# Mutating an antibody Fv against a putative restriction endonuclease domain

A helical surface crowded with lysine, arginine and acidic side chains poses an awkward problem: a binder must complement charges of both signs at close quarters, with only a few hydrophobic residues to cover. Such a site, flanked by loops, is presented here by a putative restriction endonuclease domain-containing protein from Cyanobacteriota. All structures and binding changes below are computed predictions, not laboratory measurements.

Target: MGNTYTTGFPQHINMSFFLRLPWPEGEPHAYCSHESAEYLADLLGKRAAIRQAKPITLPNDSEPEPDIAIVQRLGREYREHHPYPENIFWLIEYANSSLEKDLERKSKIYAEAGILEYWVVNLKKLHLVVFREILDGEYATKLTLTAGTIQPLAFPDISIAVEQIINS

Starting Fv: VH: EVKLEESGGGLVQPGGSMKLSCVASGFTSDEYEVNWVRQSPEKGLEWVAEIYKLGDSSVTYYAESVKGRFTISSDKSKRSVYLQMNNLRAEDTGIYFCSLDIGEYSYWGQGTLVTVSS VL: QAVVTQESALTTSPGETVTLTCRSSTGAVTTSNDANWVQEKPDHLFTGLIGGTDERNPGVPARFSGSLIGDKAALTITGAQTDDEAIYFCALWYSSVWVFGGGTKLTVL

Here is the predicted structure of the unmutated complex.
């Protein structure tokens, strides 16, 4: 689907309306991640590439697969290597765990790797946690949002609806 | 079904060394924690060490009483977590359990006895 | 280091509701402490019951529930059964360490 805006699905067609049936166990993660990626692709257009569950390469050569990576649009270059931290605008992960200790440890791994902005959607508590500003290998800024808008650091002119990311 | 099996316990003299193993299977998550917890009549349950895993990355934590003497590590290819215990003391005697945390869920092994005695 | 305190023993009867508590020496227990409840039955058989303050492990009966009550973590058994006679430990996370309580021996008569 080339560069066409996928808003051919009018916003009045609410995907949560079609999913009024009981939420299948194990499906909220995949559904929310996919819906968010589509939403972000519409907002960002050609200014970024959206990668879903694809590897990135960290300085220690580990290759985690974050749910969404918003990266520089380098086209076929990504056939030669996965995105490095300098290629990544931000990451989004969808967590089934509400444990603050797991969030803290996972965020430290990404901060030490040089990932400038990291978002975690907590599917159980229905909130978005935003980590920013790396200082001494840790994120110095942590925001917890349930509604409203937020602008990613790399795209301060883009307002992202929090409820679209947490799948209200 | 999650399964944990500890091994490597036994009798050791003070100042000696011992390596415990925990083989964990029956789960597919690449994000989890493994803890060593020991039980003794004098102290009840005492947490010893944790390794937090995220894919190939890890973070380790230690109880103050074992820092510098014990090392927790993992080998992903063997689905194993190890506790290397050096410079053992009588107060390290106890039954050592590994526990696996996947999110909010915890699973416990059967324990392996470590006795530190002259 | 923080000290985690539990009732040393509690007695209940079948069908009764009983609540075990877990107090932190550093202040109010919060969700950041990731309160965990573990059951010990004879011959050192440990079963995880509750993690993350209130999340029941798979297969744990619905009569077990976790919560924060006042400044403490709590394990409530609604409709106790004779098979619930056991020692119950809580553990609290303090940023980089776990601290276990001394355990509560629950007798069901």
């Amino acid at each position: 689907m080339g560069n066409t805006y996928t808003t051919g699905f009018p916003q009045h067609i609410n995907m949560s309306f079609f999913l009024r049936l009981p939420w299948p166990e194990g499906e909220p993660h995949a559904y929310c991640s996919h819906e968010s990626a589509e939403y972000l692709a519409d907002l960002l257009g050609k200014r970024a590439a959206i990668r879903q569950a694809k590897p990135i390469t960290l300085p220690n050569d580990s290759e985690p697969e974050p749910d969404i990576a918003i990266v520089q649009r380098l086209g076929r270059e990504y056939r030669e290597h996965h995105p490095y931290p300098e290629n990544i605008f931000w990451l989004i992960e969808y967590a089934n765990s509400s444990l603050e200790k797991d969030l803290e440890r996972k965020s430290k791994i990404y901060a030490e790797a040089g990932i400038l902005e990291y978002w975690v959607v907590n599917l159980k508590k229905l909130h978005l946690v935003v980590f920013r500003e790396i200082l001494d290998g840790e994120y110095a800024t942590k925001l917890t949002l349930t509604a409203g808008t937020i602008q990613p650091l790399a795209f301060p002119d883009i307002s992202i609806a929090v409820e679209q990311i947490i799948n209200s | 079904e999650v399964k944990l099996e500890e091994s490597g316990g036994g009798l050791v003299q003070p100042g000696g060394s011992m390596k415990l193993s925990c083989v964990a299977s029956g789960f597919t998550s690449d994000e989890y924690e493994v803890n060593w917890v020991r039980q003794s009549p004098e102290k009840g349950l005492e947490w010893v060490a944790e390794i937090y895993k995220l894919g190939d990355s890890s973070v380790t934590y230690y109880a103050e009483s074992v820092k510098g003497r014990f090392t927790i590590s993992s080998d992903k290819s063997k689905r194993s977590v190890y506790l290397q215990m050096n410079n053992l003391r009588a107060e390290d005697t106890g039954i050592y359990f590994c526990s696996l945390d996947i999110g909010e869920y915890s699973y416990w092994g059967q324990g392996t006895l470590v006795t530190v005695s002259s | 280091q923080a000290v985690v305190t539990q009732e040393s023993a509690l007695t209940t009867s079948p069908g009764e509701t009983v609540t075990l508590t877990c107090r932190s020496s550093t202040g109010a227990v919060t969700t950041s402490n990731d309160a965990n409840w573990v059951q010990e039955k004879p011959d050192h058989l440990f079963t995880g019951l509750i993690g993350g303050t209130d999340e029941r492990n798979p297969g744990v009966p619905a009569r077990f529930s976790g919560s924060l009550i006042g400044d403490k973590a709590a394990l409530t058994i609604t409709g106790a059964q004779t098979d619930d006679e056991a020692i119950y430990f809580c553990a609290l996370w303090y940023s980089s360490v776990w601290v276990f309580g001394g355990g509560t021996k629950l007798t069901v008569l």

Numbering is sequential along each chain. Binder residues are marked VH or VL, and unmarked residues belong to the target. Each design is built on, and compared with, the best so far, called the reference.

## VL S32->T + VL D34->A

The predicted effect of this pair on binding is strongly unfavorable. In the reference, these CDR-L1 residues hold adjacent parts of the target: VL S32 hydrogen-bonds to E100, while VL D34 lies against L99 and forms a salt bridge with K101. The mutant cannot be placed reliably on the target. Losing the carboxylate is a plausible cause, but the two mutations cannot be judged separately.

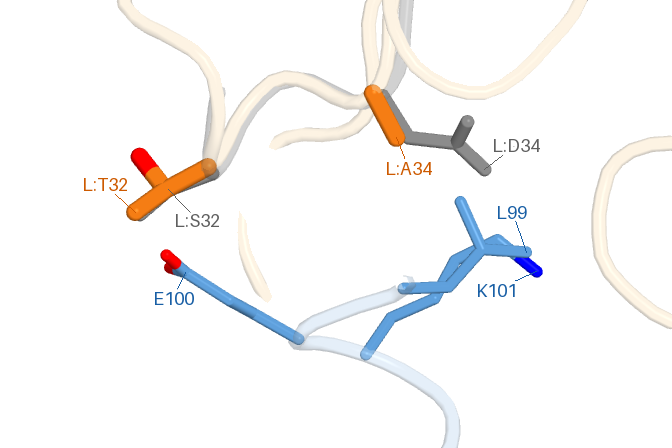
VL S32->T + VL D34->A laid onto the earlier pose, with old side chains gray, new ones orange, and target L99, E100 and K101 blue. Here and below, any dashes link polar atoms that lie close in one sampled model; only those that persist from model to model count as bonds in the text.

## VH S57->L + VL E55->W

For this binder, the pair is predicted to be binding-neutral, so the reference stands. In CDR-H2, leucine trades serine's hydrogen bond to N60 and contact with I109 for contact with S62. In CDR-L2, tryptophan gives up a salt bridge to K124 and rests against L19, R20 and K124. The new packing may offset the lost polar bonds.

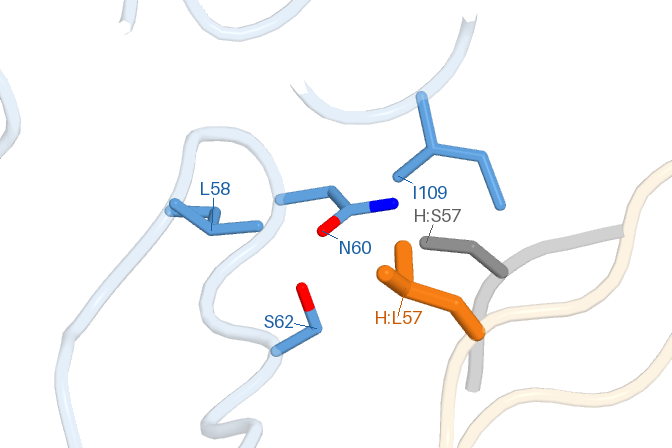
VH S57->L with target L58, N60, S62 and I109.

## VL W98->D

Modelled binding moves upward after VL W98->D, and this design becomes the reference. The CDR-L3 tryptophan leans against K101, whereas aspartate forms a salt bridge with it, suggesting that this lysine is better served by a countercharge here. Elsewhere, VH E31 and VH Y52 gain packing against K106, and VH S57 gains a hydrogen bond to S62. VH E33 loses its salt bridges to K101 and R105.

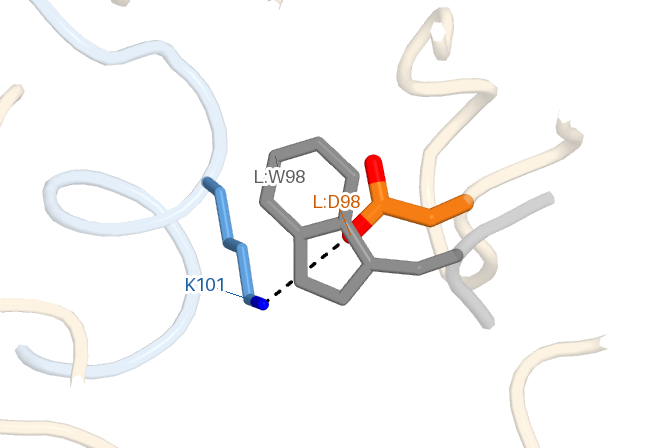
VL W98->D with target K101.

## VL D34->W

The computed verdict on VL D34->W is strongly unfavorable. In the current reference, the aspartate touches L99 and E100 and hydrogen-bonds to the backbone of E100 and K101. With tryptophan, no dependable binding mode emerges. A bulky indole probably cannot reproduce that close approach to the main chain.

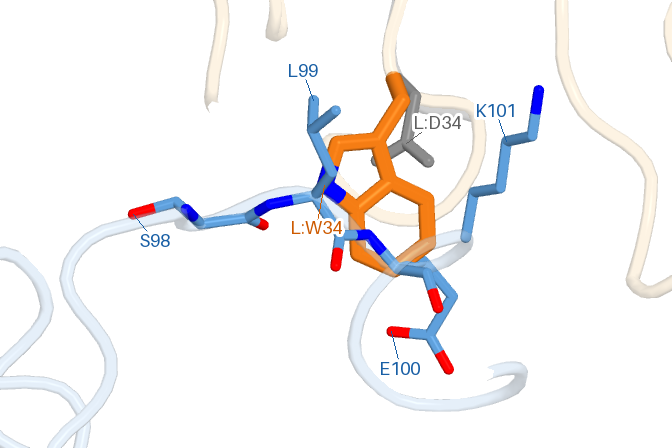
VL D34->W laid onto the earlier pose, with target S98, L99, E100 and K101.

## VL D34->S

VL D34->S is expected to hinder binding severely. Again the model finds no convincing complex. Since a small polar residue fares as badly as a large aromatic one, bulk alone is an unlikely explanation. Aspartate's charge and its reach to the backbone of E100 and K101 probably matter.

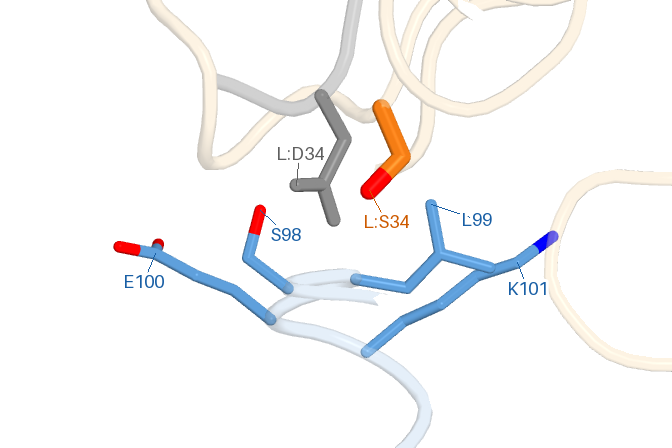
VL D34->S with target S98, L99, E100 and K101.

## VH S57->M

Predicted binding moves neither up nor down after VH S57->M, and serine stays. Methionine keeps the contact with I109 and replaces the hydrogen bonds to N60 and S62 with packing against L58, S62 and P64, while VH V59 loses touch with K108. As in the leucine design, nonpolar contact seems to substitute about evenly for hydrogen bonding.

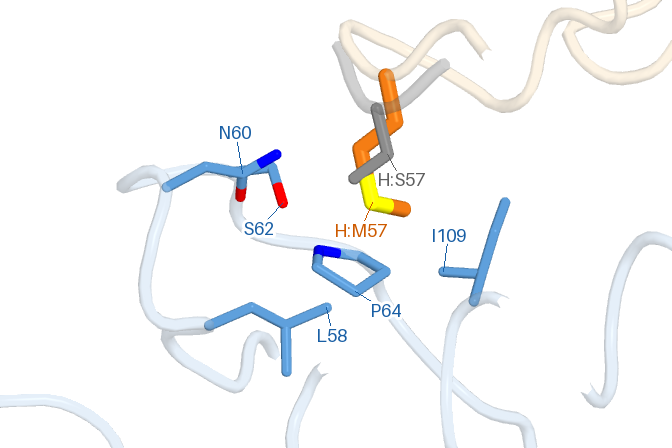
VH S57->M with target L58, N60, S62, P64 and I109.

## VH L54->P

The model's call on VH L54->P is strongly unfavorable. This CDR-H2 leucine covers K106 and I109, but proline reaches only I109. Also lost are the hydrogen bond from VH S57 to S62, the contact of VH V59 with K108 and the salt bridge from VL D54 to K124. Proline's constrained backbone may reshape the loop and shift the wider interface.

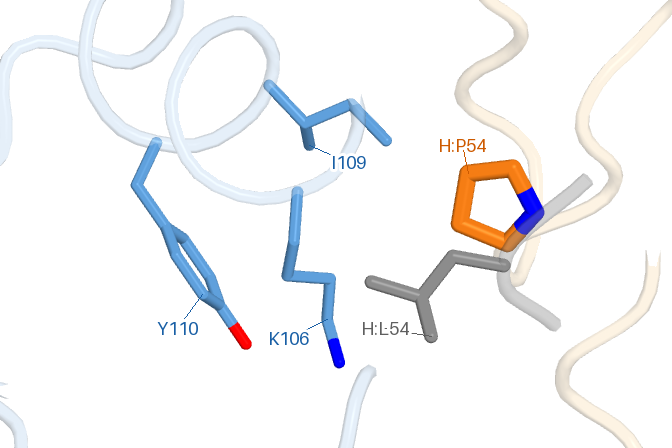
VH L54->P with target K106, I109 and Y110.

## VH Y52->Q + VL T31->Y

Together these mutations are predicted to hinder binding greatly. In the reference, VH Y52 in CDR-H2 lies across R105, K106 and I109, while VL T31 in CDR-L1 only grazes K125. The mutant has no trustworthy placement. Removing an aromatic ring from the aliphatic parts of those three side chains is a likely cost, though neither mutation is tested alone.

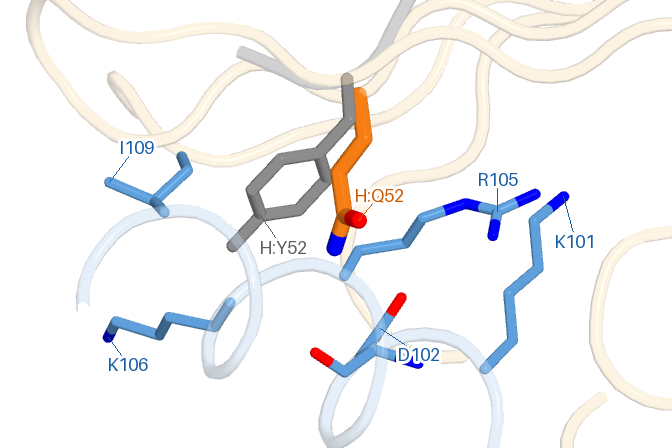
VH Y52->Q laid onto the earlier pose, with target K101, D102, R105, K106 and I109.

## VL W93->Y + VL V97->D

Computed binding rises with this CDR-L3 pair, and both mutations enter the reference. Tryptophan contacts E100, K101 and R105. Tyrosine still sits against the first two, adds target E104, and hydrogen-bonds to both target E104 and R105. The backbone of VL S96 also gains a hydrogen bond to R105.

VL position 97 makes no lasting target contact before or after. The contacts therefore point to tyrosine's combination of ring and hydroxyl, but the added negative charge could contribute too.

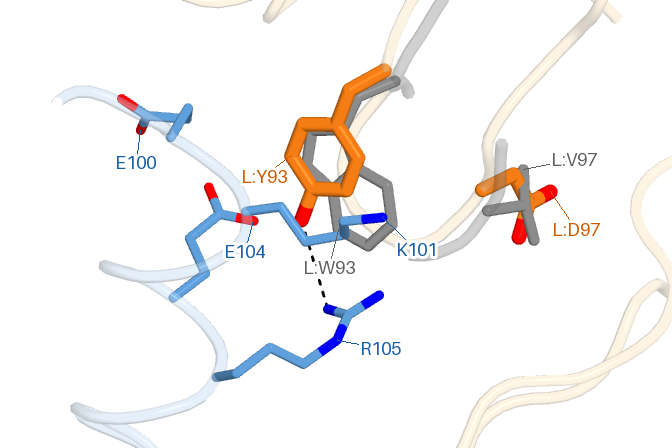
VL W93->Y + VL V97->D with target E100, K101, E104 and R105.

## VL D34->E + VL E55->Q

The prediction for this pair is strongly unfavorable. Glutamate preserves the aspartate's packing and backbone hydrogen bonds, yet VL S32 and VL Y93 lose their packing against E100. Glutamine forfeits the salt bridge to K124, and the one from VL D54 disappears as well. The longer acid may displace its neighbors, the lost charge pairing may be costly, or both.

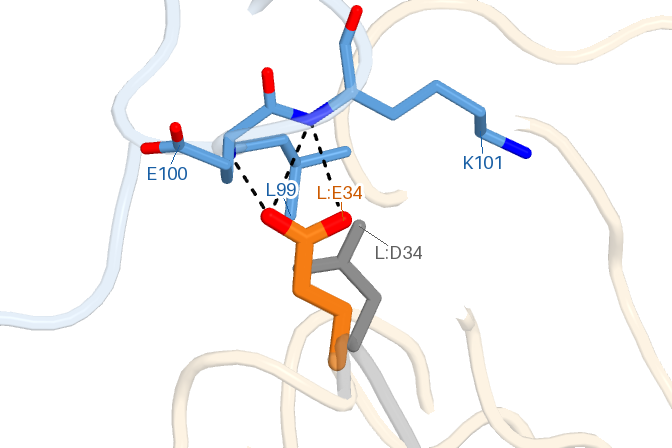
VL D34->E with target L99, E100 and K101, the old binder laid onto the new pose.

## VH E33->S + VL T31->D

This pair helps predicted binding and is carried into the reference. VH E33 in CDR-H1, already without its original salt bridges, sits near the like-charged D102, whereas serine has no persistent target contact. VH E31 also ceases to crowd D102, and VH V59 gains contact with R105, although VH E104 loses a hydrogen bond to S98.

VL D31 only brushes K125, as the threonine does. Relief of repulsion is a reasonable reading, but longer-range attraction from the new aspartate cannot be excluded.

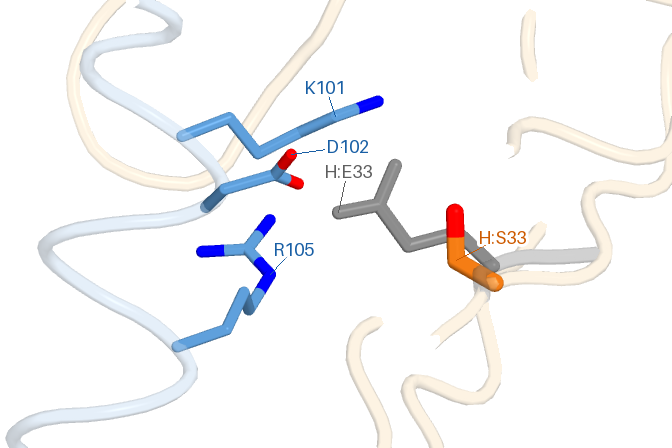
VH E33->S with target K101, D102 and R105.

## VH L54->I

Modelled binding moves downward after VH L54->I. Both isomers touch K106 and I109, so the contacts do not explain the drop. Taken with proline, the result suggests sensitivity to side-chain shape close to the backbone.

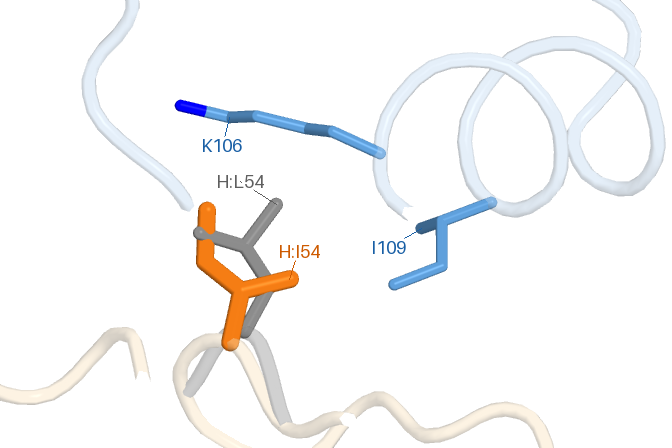
VH L54->I with target K106 and I109, the old binder laid onto the new pose.

## VL G52->Y

The computed effect of VL G52->Y is strongly unfavorable. This CDR-L2 glycine scarcely meets L99. Tyrosine spreads over S97, S98 and L99 and hydrogen-bonds to N122, while VL D31 gains a salt bridge to K125. However, VH E104 in CDR-H3 loses its packing against S97 and L99 and its bond to the S98 backbone, gaining a hydrogen bond to S97 instead. The ring appears to displace interactions worth more than those it adds.

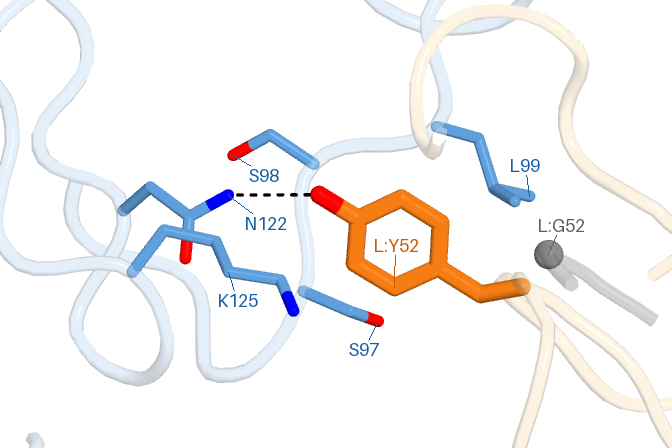
VL G52->Y with target S97, S98, L99, N122 and K125.

## VL Y93->N

VL Y93->N is predicted to hinder binding sharply. Asparagine retains only the contact with K101, losing the packing against E100 and target E104 and the hydrogen bonds to target E104 and R105. VH V59 also parts from R105. A short amide apparently lacks the surface and reach that an aromatic ring supplies.

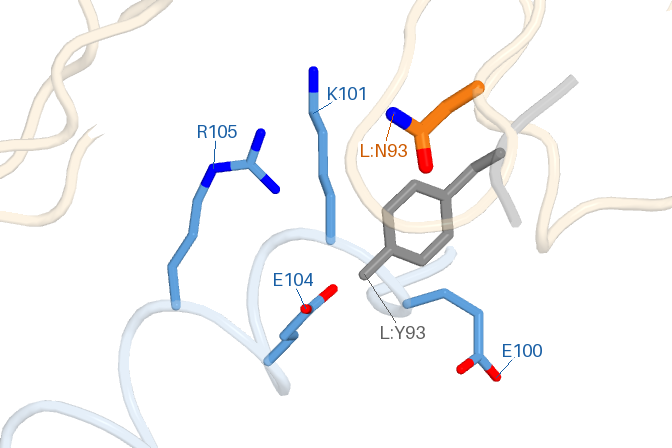
VL Y93->N with target E100, K101, E104 and R105.

## The resulting Fv

The best design carries VH E33->S + VL T31->D + VL W93->Y + VL V97->D + VL W98->D. Its predicted binding is far better than that of the starting Fv, and its interface is modelled with confidence.

Final Fv: VH: EVKLEESGGGLVQPGGSMKLSCVASGFTSDEYSVNWVRQSPEKGLEWVAEIYKLGDSSVTYYAESVKGRFTISSDKSKRSVYLQMNNLRAEDTGIYFCSLDIGEYSYWGQGTLVTVSS VL: QAVVTQESALTTSPGETVTLTCRSSTGAVTDSNDANWVQEKPDHLFTGLIGGTDERNPGVPARFSGSLIGDKAALTITGAQTDDEAIYFCALYYSSDDVFGGGTKLTVL

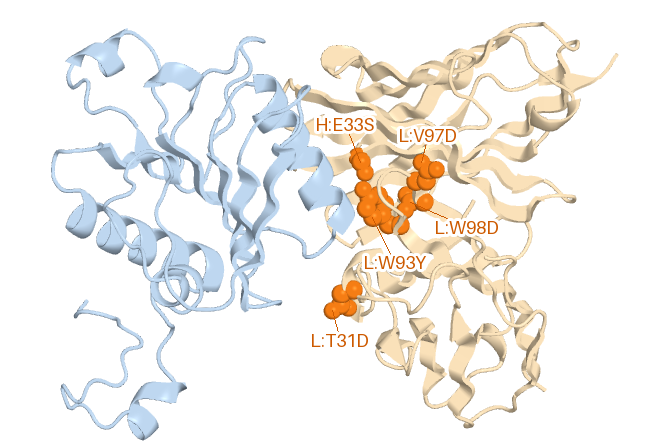
The whole final complex, with the target pale blue, the binder pale orange and side chains that differ from the start as orange spheres.

## What this target wants from a binder

The predictions favor acids placed directly at the target's basic residues: VL D98 and VH D101 at K101, VH E50 at R105, VH E31 at K106, and VL D54 and VL E55 at K124. They also favor carboxylates that engage the target backbone, namely VL D34 at E100 and K101, and VH E104 at S98.

Around these charges, the preferred packing comes from VH Y52 and VH L54 over K106 and I109, and from VL Y93, which offers both an aromatic face and hydrogen bonds. VH position 57 is more tolerant, accepting serine or a longer nonpolar side chain.

The predictions argue against replacing VL D34, putting proline or isoleucine at VH position 54, swapping the ring of VL Y93 for a short polar group, or filling VL position 52 with a large ring. An unpaired acid beside D102 is probably also best avoided.